# Recognizing a strand edge and helical flank on MopA

The surface this binder covers on MopA, a molybdenum-pterin-binding protein from Pandoraea, consists of an exposed β-strand edge, a largely hydrophobic helical flank and neighboring loops. The 66-residue minibinder pairs its second strand with that edge and lays its helix along the flank. All structures and outcomes here are computed, and real binding may differ.

Target: MPAERRSGKTGAAGAADAPQAVPKTPAQPGVAGYDVRVRIRDGDAPVFGPGRLTLLRAIDETGSISAAARGMGMSYRRAWLLVEAMNHEFREPLVTRHIGGVSGGGAQLTPFAQNLTAHYDTLVREIRSLLDAHVPTFDAYLKGRPVQDPDDA

Starting binder: GKQRIKFKFKFKLPVGGRSIEIEIDITFKFDDDDDDEEEVKEEIKTMIWIALEELLEKLERRARRR

Predicted complex (target, then binder):
Amino acid sequence: MPAERRSGKTGAAGAADAPQAVPKTPAQPGVAGYDVRVRIRDGDAPVFGPGRLTLLRAIDETGSISAAARGMGMSYRRAWLLVEAMNHEFREPLVTRHIGGVSGGGAQLTPFAQNLTAHYDTLVREIRSLLDAHVPTFDAYLKGRPVQDPDDA
Amino acid sequence: GKQRIKFKFKFKLPVGGRSIEIEIDITFKFDDDDDDEEEVKEEIKTMIWIALEELLEKLERRARRR
Repeated sequence: MPAERRSGKTGAAGAADAPQAVPKTPAQPGVAGYDVRVRIRDGDAPVFGPGRLTLLRAIDETGSISAAARGMGMSYRRAWLLVEAMNHEFREPLVTRHIGGVSGGGAQLTPFAQNLTAHYDTLVREIRSLLDAHVPTFDAYLKGRPVQDPDDA
Repeated sequence: GKQRIKFKFKFKLPVGGRSIEIEIDITFKFDDDDDDEEEVKEEIKTMIWIALEELLEKLERRARRR
């Protein structure tokens, strides 16, 4: 729930129009938006995160590692190395490949990978819900600040 | 003007002798007329930290049931 930008208006209105009851509508000043990234690490080693998630989704959508790489602006070699790393890192493979098969080769997410990405999405969604519940508090906290050192001189 | 404020939170999970860490990066975009940034930033960070700890405790309890 991004807050509406409020340039100049806050300075004049802040003293006379102290924050009222928090509005329910999207016209929220202060916080214009936010972004959340979740990474999972094992010591110093990356295990999972936004880049790997995006690659898995692209493979799921296209059925092809090379098409996924192309859509992401990533080299095929880089995408292949990431898939191989993921298949080694987890107890079950995340991506299976059909080399020279009936369809001329391709790639699919395993059920394990589908469950992993669904759980990751749920975690991110819950974090976003939590942040959304607190954004009106952040805005009210910012808008209601008393004037301190008005001259700053 | 617009301002970006970044928060990074790290939570360690005891998983079978492994050193698993969840890193949560949150970037806020603010319309900020006053630059009392340091004190406000720390208060917002504390509120988010407390909320995230509660969320992660809930998720750990759910994981143990499964």

Each mutant is made from the running best, and its edits carry forward only if it improves on that design.

## 1. p.Lys8Glu/p.Arg62Lys

Binder Lys8, on the first strand, sits near the like-charged target Arg39, while helical Arg62 forms a salt bridge with target Glu126. The model says these edits leave the interface intact. Neither new residue keeps a lasting contact, so a relieved repulsion may offset a lost bridge, or both may matter little.

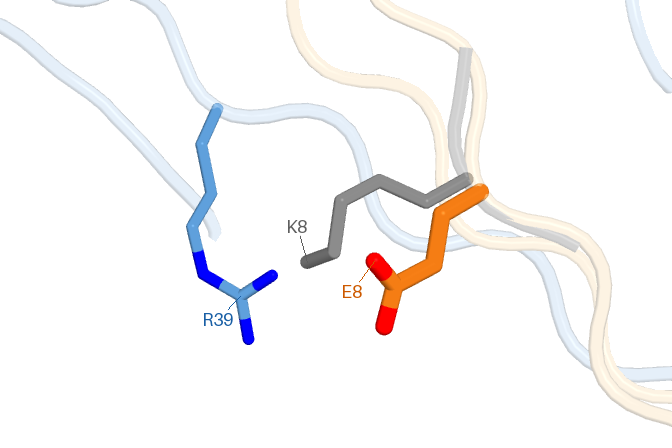
p.Lys8Glu near target Arg39, with the old side chain gray, the new one orange and target residues blue. Only one of the repeated predictions is pictured each time, with dashes for its possible hydrogen bonds; the text goes by what most predictions agree on, which may be fewer bonds.

## 2. p.Asp32Glu

Binder Asp32, in the loop before the helix, grazes target Arg145. On this prediction, the edit would make binding no different. The longer acid finds no regular partner, suggesting a peripheral position.

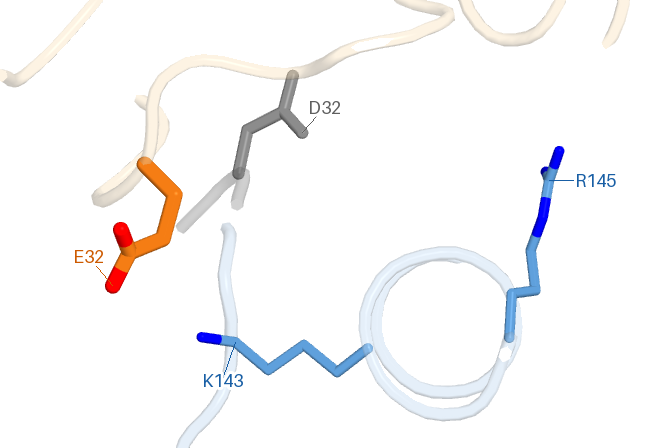
p.Asp32Glu beside target Lys143 and Arg145.

## 3. p.Glu21Trp/p.Leu55Asn

Binder Glu21 pairs its backbone with target Arg41, and helical Leu55 rests against target Glu126, Ile127 and Leu130. The mutant is predicted to perform far worse than the running best. The model cannot place it reliably. Polar asparagine plausibly suits the hydrophobic flank poorly, but the bulky tryptophan may also contribute.

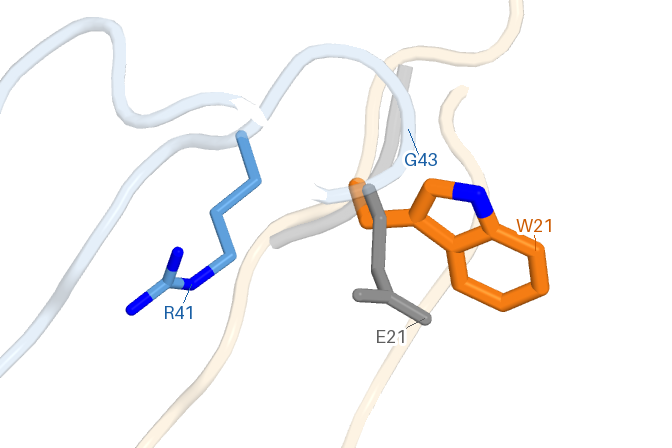
p.Glu21Trp with target Arg41 and Gly43.

## 4. p.Glu23Tyr/p.Ala51Leu

Binder Glu23 pairs with the backbone of target Arg39, and helical Ala51 touches target Leu130. Predicted binding holds steady. Tyr23 keeps the pairing and lies against target Arg39 and Arg41, Leu51 meets target His134 instead, and binder Lys8 leaves Arg39. Both positions apparently have room for larger side chains, without net benefit.

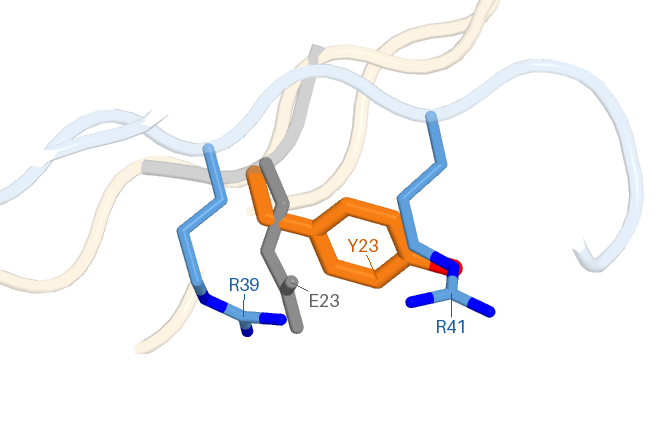
p.Glu23Tyr with target Arg39 and Arg41.

## 5. p.Glu23Pro

The same binder glutamate, hydrogen-bonded to target Arg39 in mid-strand, becomes proline. The modelled interface is plausibly far less stable, and no dependable binding arrangement emerges. Proline lacks an amide hydrogen and distorts strands. Since tyrosine is tolerated, the backbone seems to be what matters here.

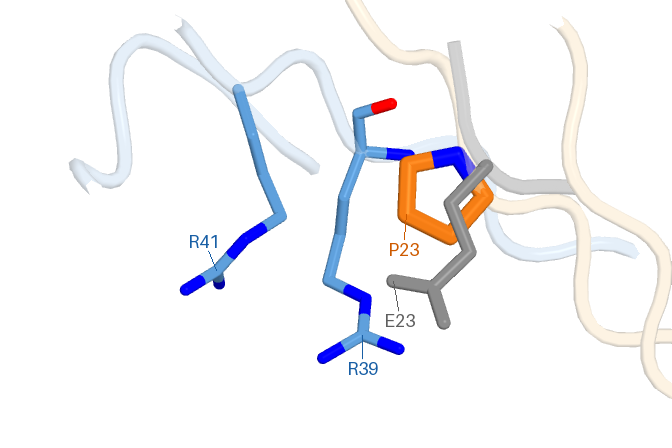
p.Glu23Pro with target Arg39 and Arg41.

## 6. p.Asp31Tyr

Binder loop residue Asp31 makes a backbone hydrogen bond with target Gly30. The model says the edit strengthens the interface. Tyr31 retains that bond and settles against target Pro29, Val31 and Ala32, nonpolar residues that probably suit a ring better than a carboxylate. This mutant becomes the running best.

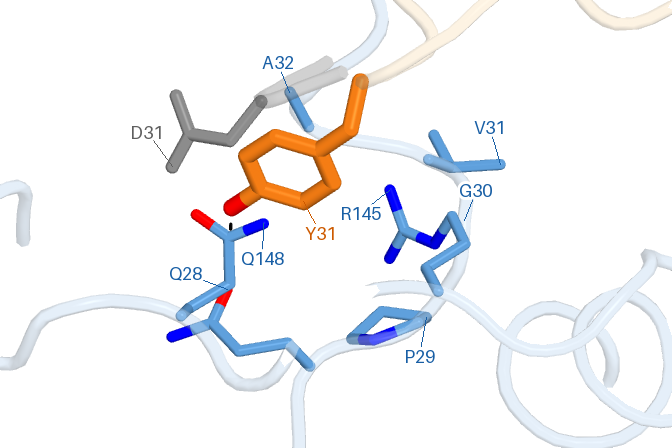
p.Asp31Tyr among target Pro29, Gly30, Val31 and Ala32.

## 7. p.Phe28Ala

Binder Phe28, ending the paired strand, contacts target Val31, Tyr34 and Phe138. On this prediction, the edit would make binding weaker. Ala28 reaches only Tyr34, and the binder repositions, its helix trading contacts at target Ile127, Phe138 and Leu142 for others at Leu130, His134 and Val135. The ring likely braces the junction of strand edge and flank.

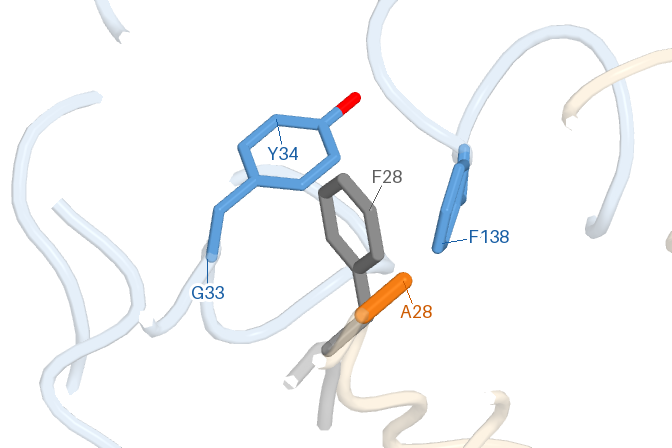
p.Phe28Ala with target Tyr34 and Phe138, the old binder laid onto the new pose.

## 8. p.Ile20Thr/p.Asp36Asn

Binder Ile20, starting the paired strand, leans on target Asp42, and loop residue Asp36 touches target Lys143. The mutant is expected to perform on par with the running best. Thr20 only brushes target Ile40, Arg41 and Asp42, while Asn36 contacts target Leu142. Threonine's β-branching may preserve the strand despite the lighter contact.

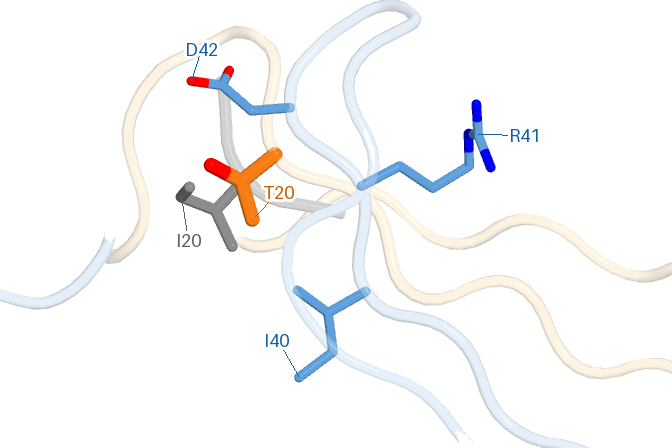
p.Ile20Thr with target Ile40, Arg41 and Asp42.

## 9. p.Tyr31Phe/p.Glu43Ile

Binder Tyr31 covers target Pro29 through Ala32, and helical Glu43 skims target Tyr141. Predicted binding deteriorates. Phe31 keeps Val31 and Ala32 but loses Pro29 and the Gly30 bond. Ile43 engages Tyr141, yet the helix loses contacts at target Glu126, Ile127 and Leu130. Either the missing hydroxyl or a disturbed helix could be responsible.

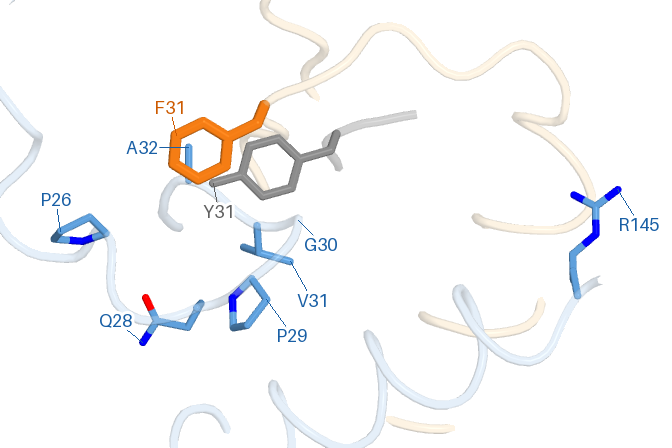
p.Tyr31Phe with target Pro29, Gly30, Val31 and Ala32.

## 10. p.Arg18Ala/p.Ser19Phe

In the loop before the paired strand, binder Arg18 forms a salt bridge with target Asp42, and Ser19 bonds to the backbone of target Gly43. The modelled interface is plausibly far less stable. Both interactions vanish and the binder moves, with Phe19 only glancing off Asp42. Together these residues probably fasten this end of the strand.

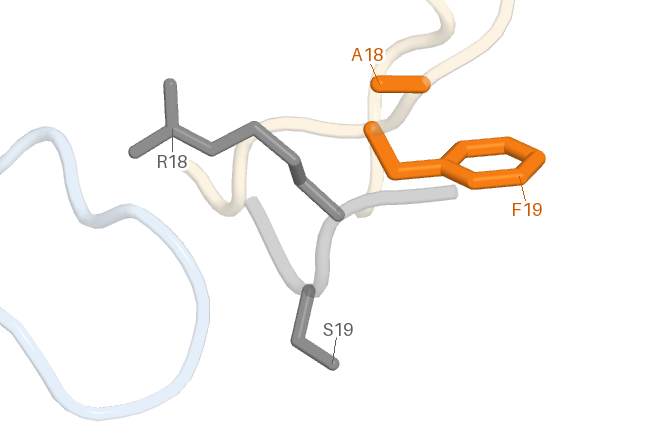
p.Arg18Ala/p.Ser19Phe, with the old binder laid onto the new pose.

## 11. p.Phe30Arg/p.Trp49Arg

Binder loop residue Phe30 touches target Val31, while helical Trp49 has no consistent target partner. The model says these edits strengthen the interface. Arg30 forms a salt bridge with target Asp139, lies along Leu142 and Gly144, and hydrogen-bonds to the Gly144 backbone. Binder Arg4 and Lys29 gain target Val147, although backbone bonds to target Gly30 and Ala32 lapse.

Arginine's long stem and charged tip seem suited to this mixed site. Arg49 makes no contact, but an indirect contribution cannot be excluded. This mutant becomes the running best.

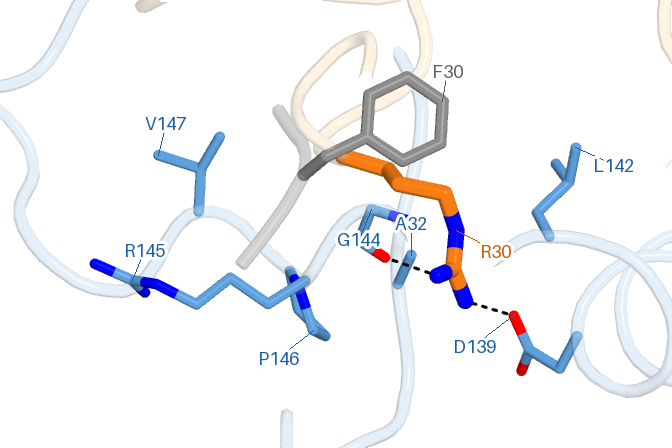
p.Phe30Arg with target Asp139, Leu142 and Gly144.

## 12. p.Glu21Lys

Binder Glu21 meets target Arg41 backbone to backbone. On this prediction, the charge reversal would make binding no different. Lys21 keeps the pairing and adds a salt bridge with target Asp44, perhaps too exposed to water to count.

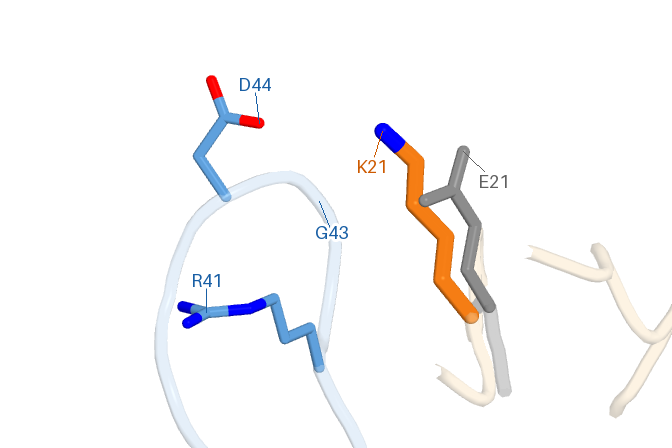
p.Glu21Lys with target Arg41 and Asp44.

## 13. p.Glu21Lys/p.Lys29Tyr

Binder Glu21 pairs with target Arg41, and loop residue Lys29 touches target Gly33 and Val147, bonding to both backbones. The mutant is predicted to match the running best. All these backbone bonds survive, which may explain the tolerance. Tyr29 spreads over target Gly33, Tyr34, Asp35 and Pro150, while Lys21 shows no salt bridge this time.

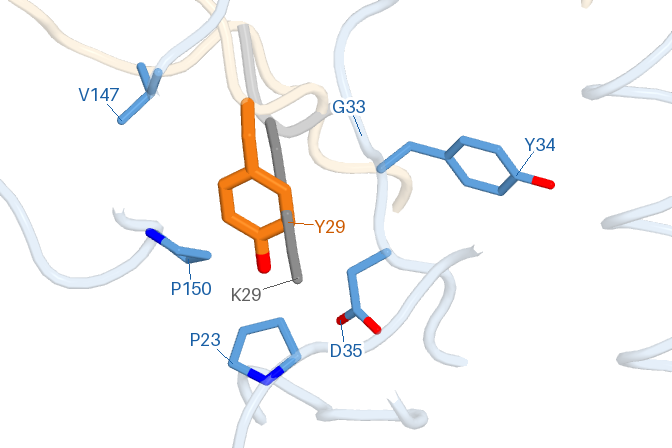
p.Lys29Tyr with target Gly33, Tyr34, Asp35, Val147 and Pro150.

## 14. p.Arg18Ala/p.Lys41Leu

Binder Arg18 bridges to target Asp42, and helical Lys41 lightly touches target Leu142. Predicted binding deteriorates sharply. Ala18 loses the bridge, Leu41 finds no partner, and the pairing slips: target Arg41 now bonds to binder Ser19 instead of Glu21. Both mutants lacking Arg18 move and fare much worse, implicating it as an anchor, though neither isolates it.

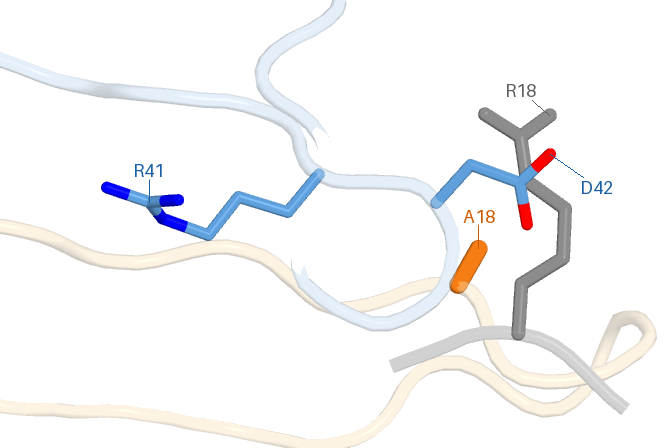
p.Arg18Ala with target Arg41 and Asp42, the old binder laid onto the new pose.

## 15. p.Ile26Thr

Binder Ile26 reaches from the paired strand to target Leu131. The modelled interface after this edit is plausibly far less stable, and the binder's placement becomes uncertain. Threonine keeps the branching but is smaller and polar, probably a costly change within the hydrophobic core.

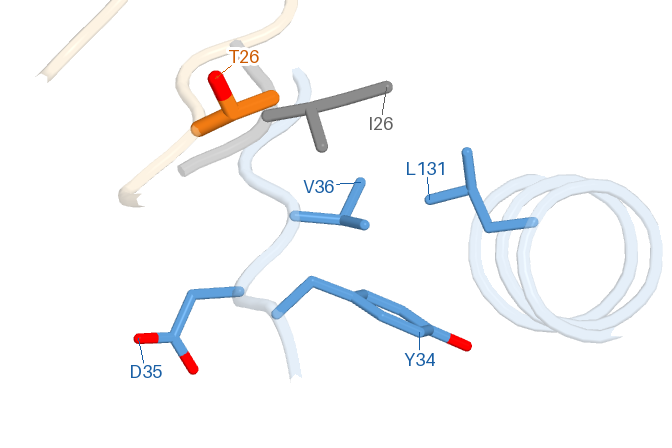
p.Ile26Thr with target Val36 and Leu131, the mutant laid onto the earlier design's pose.

## 16. p.Ser19Asp/p.Glu21Lys

Binder Ser19 and Glu21 bond to the backbones of target Gly43 and Arg41, respectively. The model says the edits leave the interface intact. Both bonds persist and Asp19 nestles against Gly43, again suggesting that these positions serve mainly through their backbones.

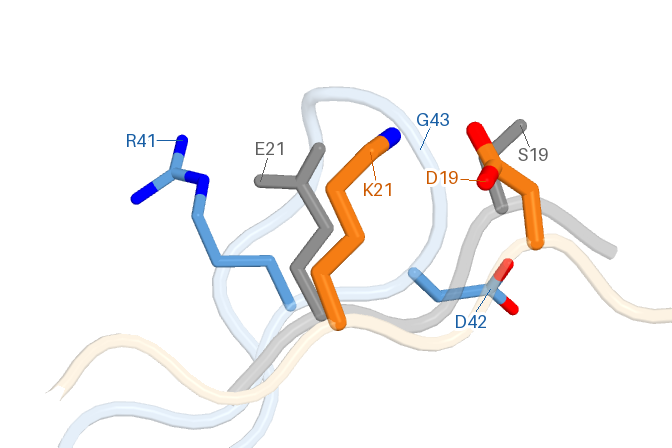
p.Ser19Asp/p.Glu21Lys with target Arg41, Asp42 and Gly43.

## What MopA asks of a binder

The best design overall is mutant 11, carrying p.Phe30Arg/p.Asp31Tyr/p.Trp49Arg. Its interface is confidently modelled, and it is predicted to perform far better than the start.

Final binder: GKQRIKFKFKFKLPVGGRSIEIEIDITFKRYDDDDDEEEVKEEIKTMIRIALEELLEKLERRARRR

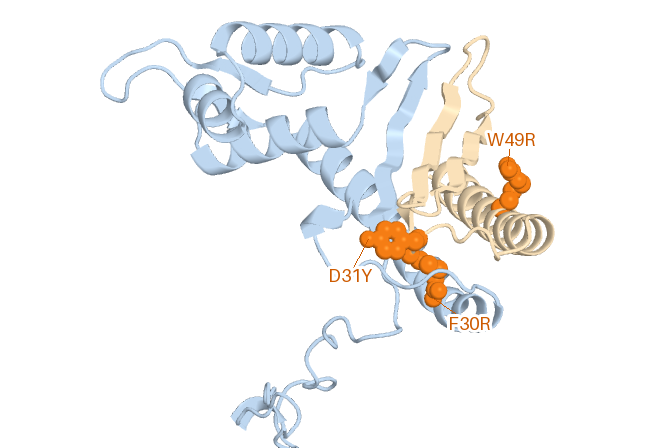
The final complex, with the target pale blue, the binder pale orange and side chains that differ from the start as orange spheres.

The predictions favor an unbroken strand in which binder positions 21, 23, 25 and 27 pair with target Arg41, Arg39, Arg37 and Asp35. Side chains at 21 and 23 can vary, provided the backbone can still pair. The flank calls for hydrophobic bulk: binder Ile26 against target Leu131, Phe28 against Tyr34 and Phe138, and probably Leu55 against Ile127.

At the strand's ends, the predictions favor binder Arg18 facing target Asp42 and Arg30 facing target Asp139, though neither is tested alone. Tyrosine is favored at binder position 31, where it finally rests against target Val147 and bonds to the Arg145 backbone.

They disfavor proline in mid-strand, smaller or polar residues in the hydrophobic core, and mutants lacking Arg18. Extra contacts from binder positions 21, 23 and 29 bring no predicted gain.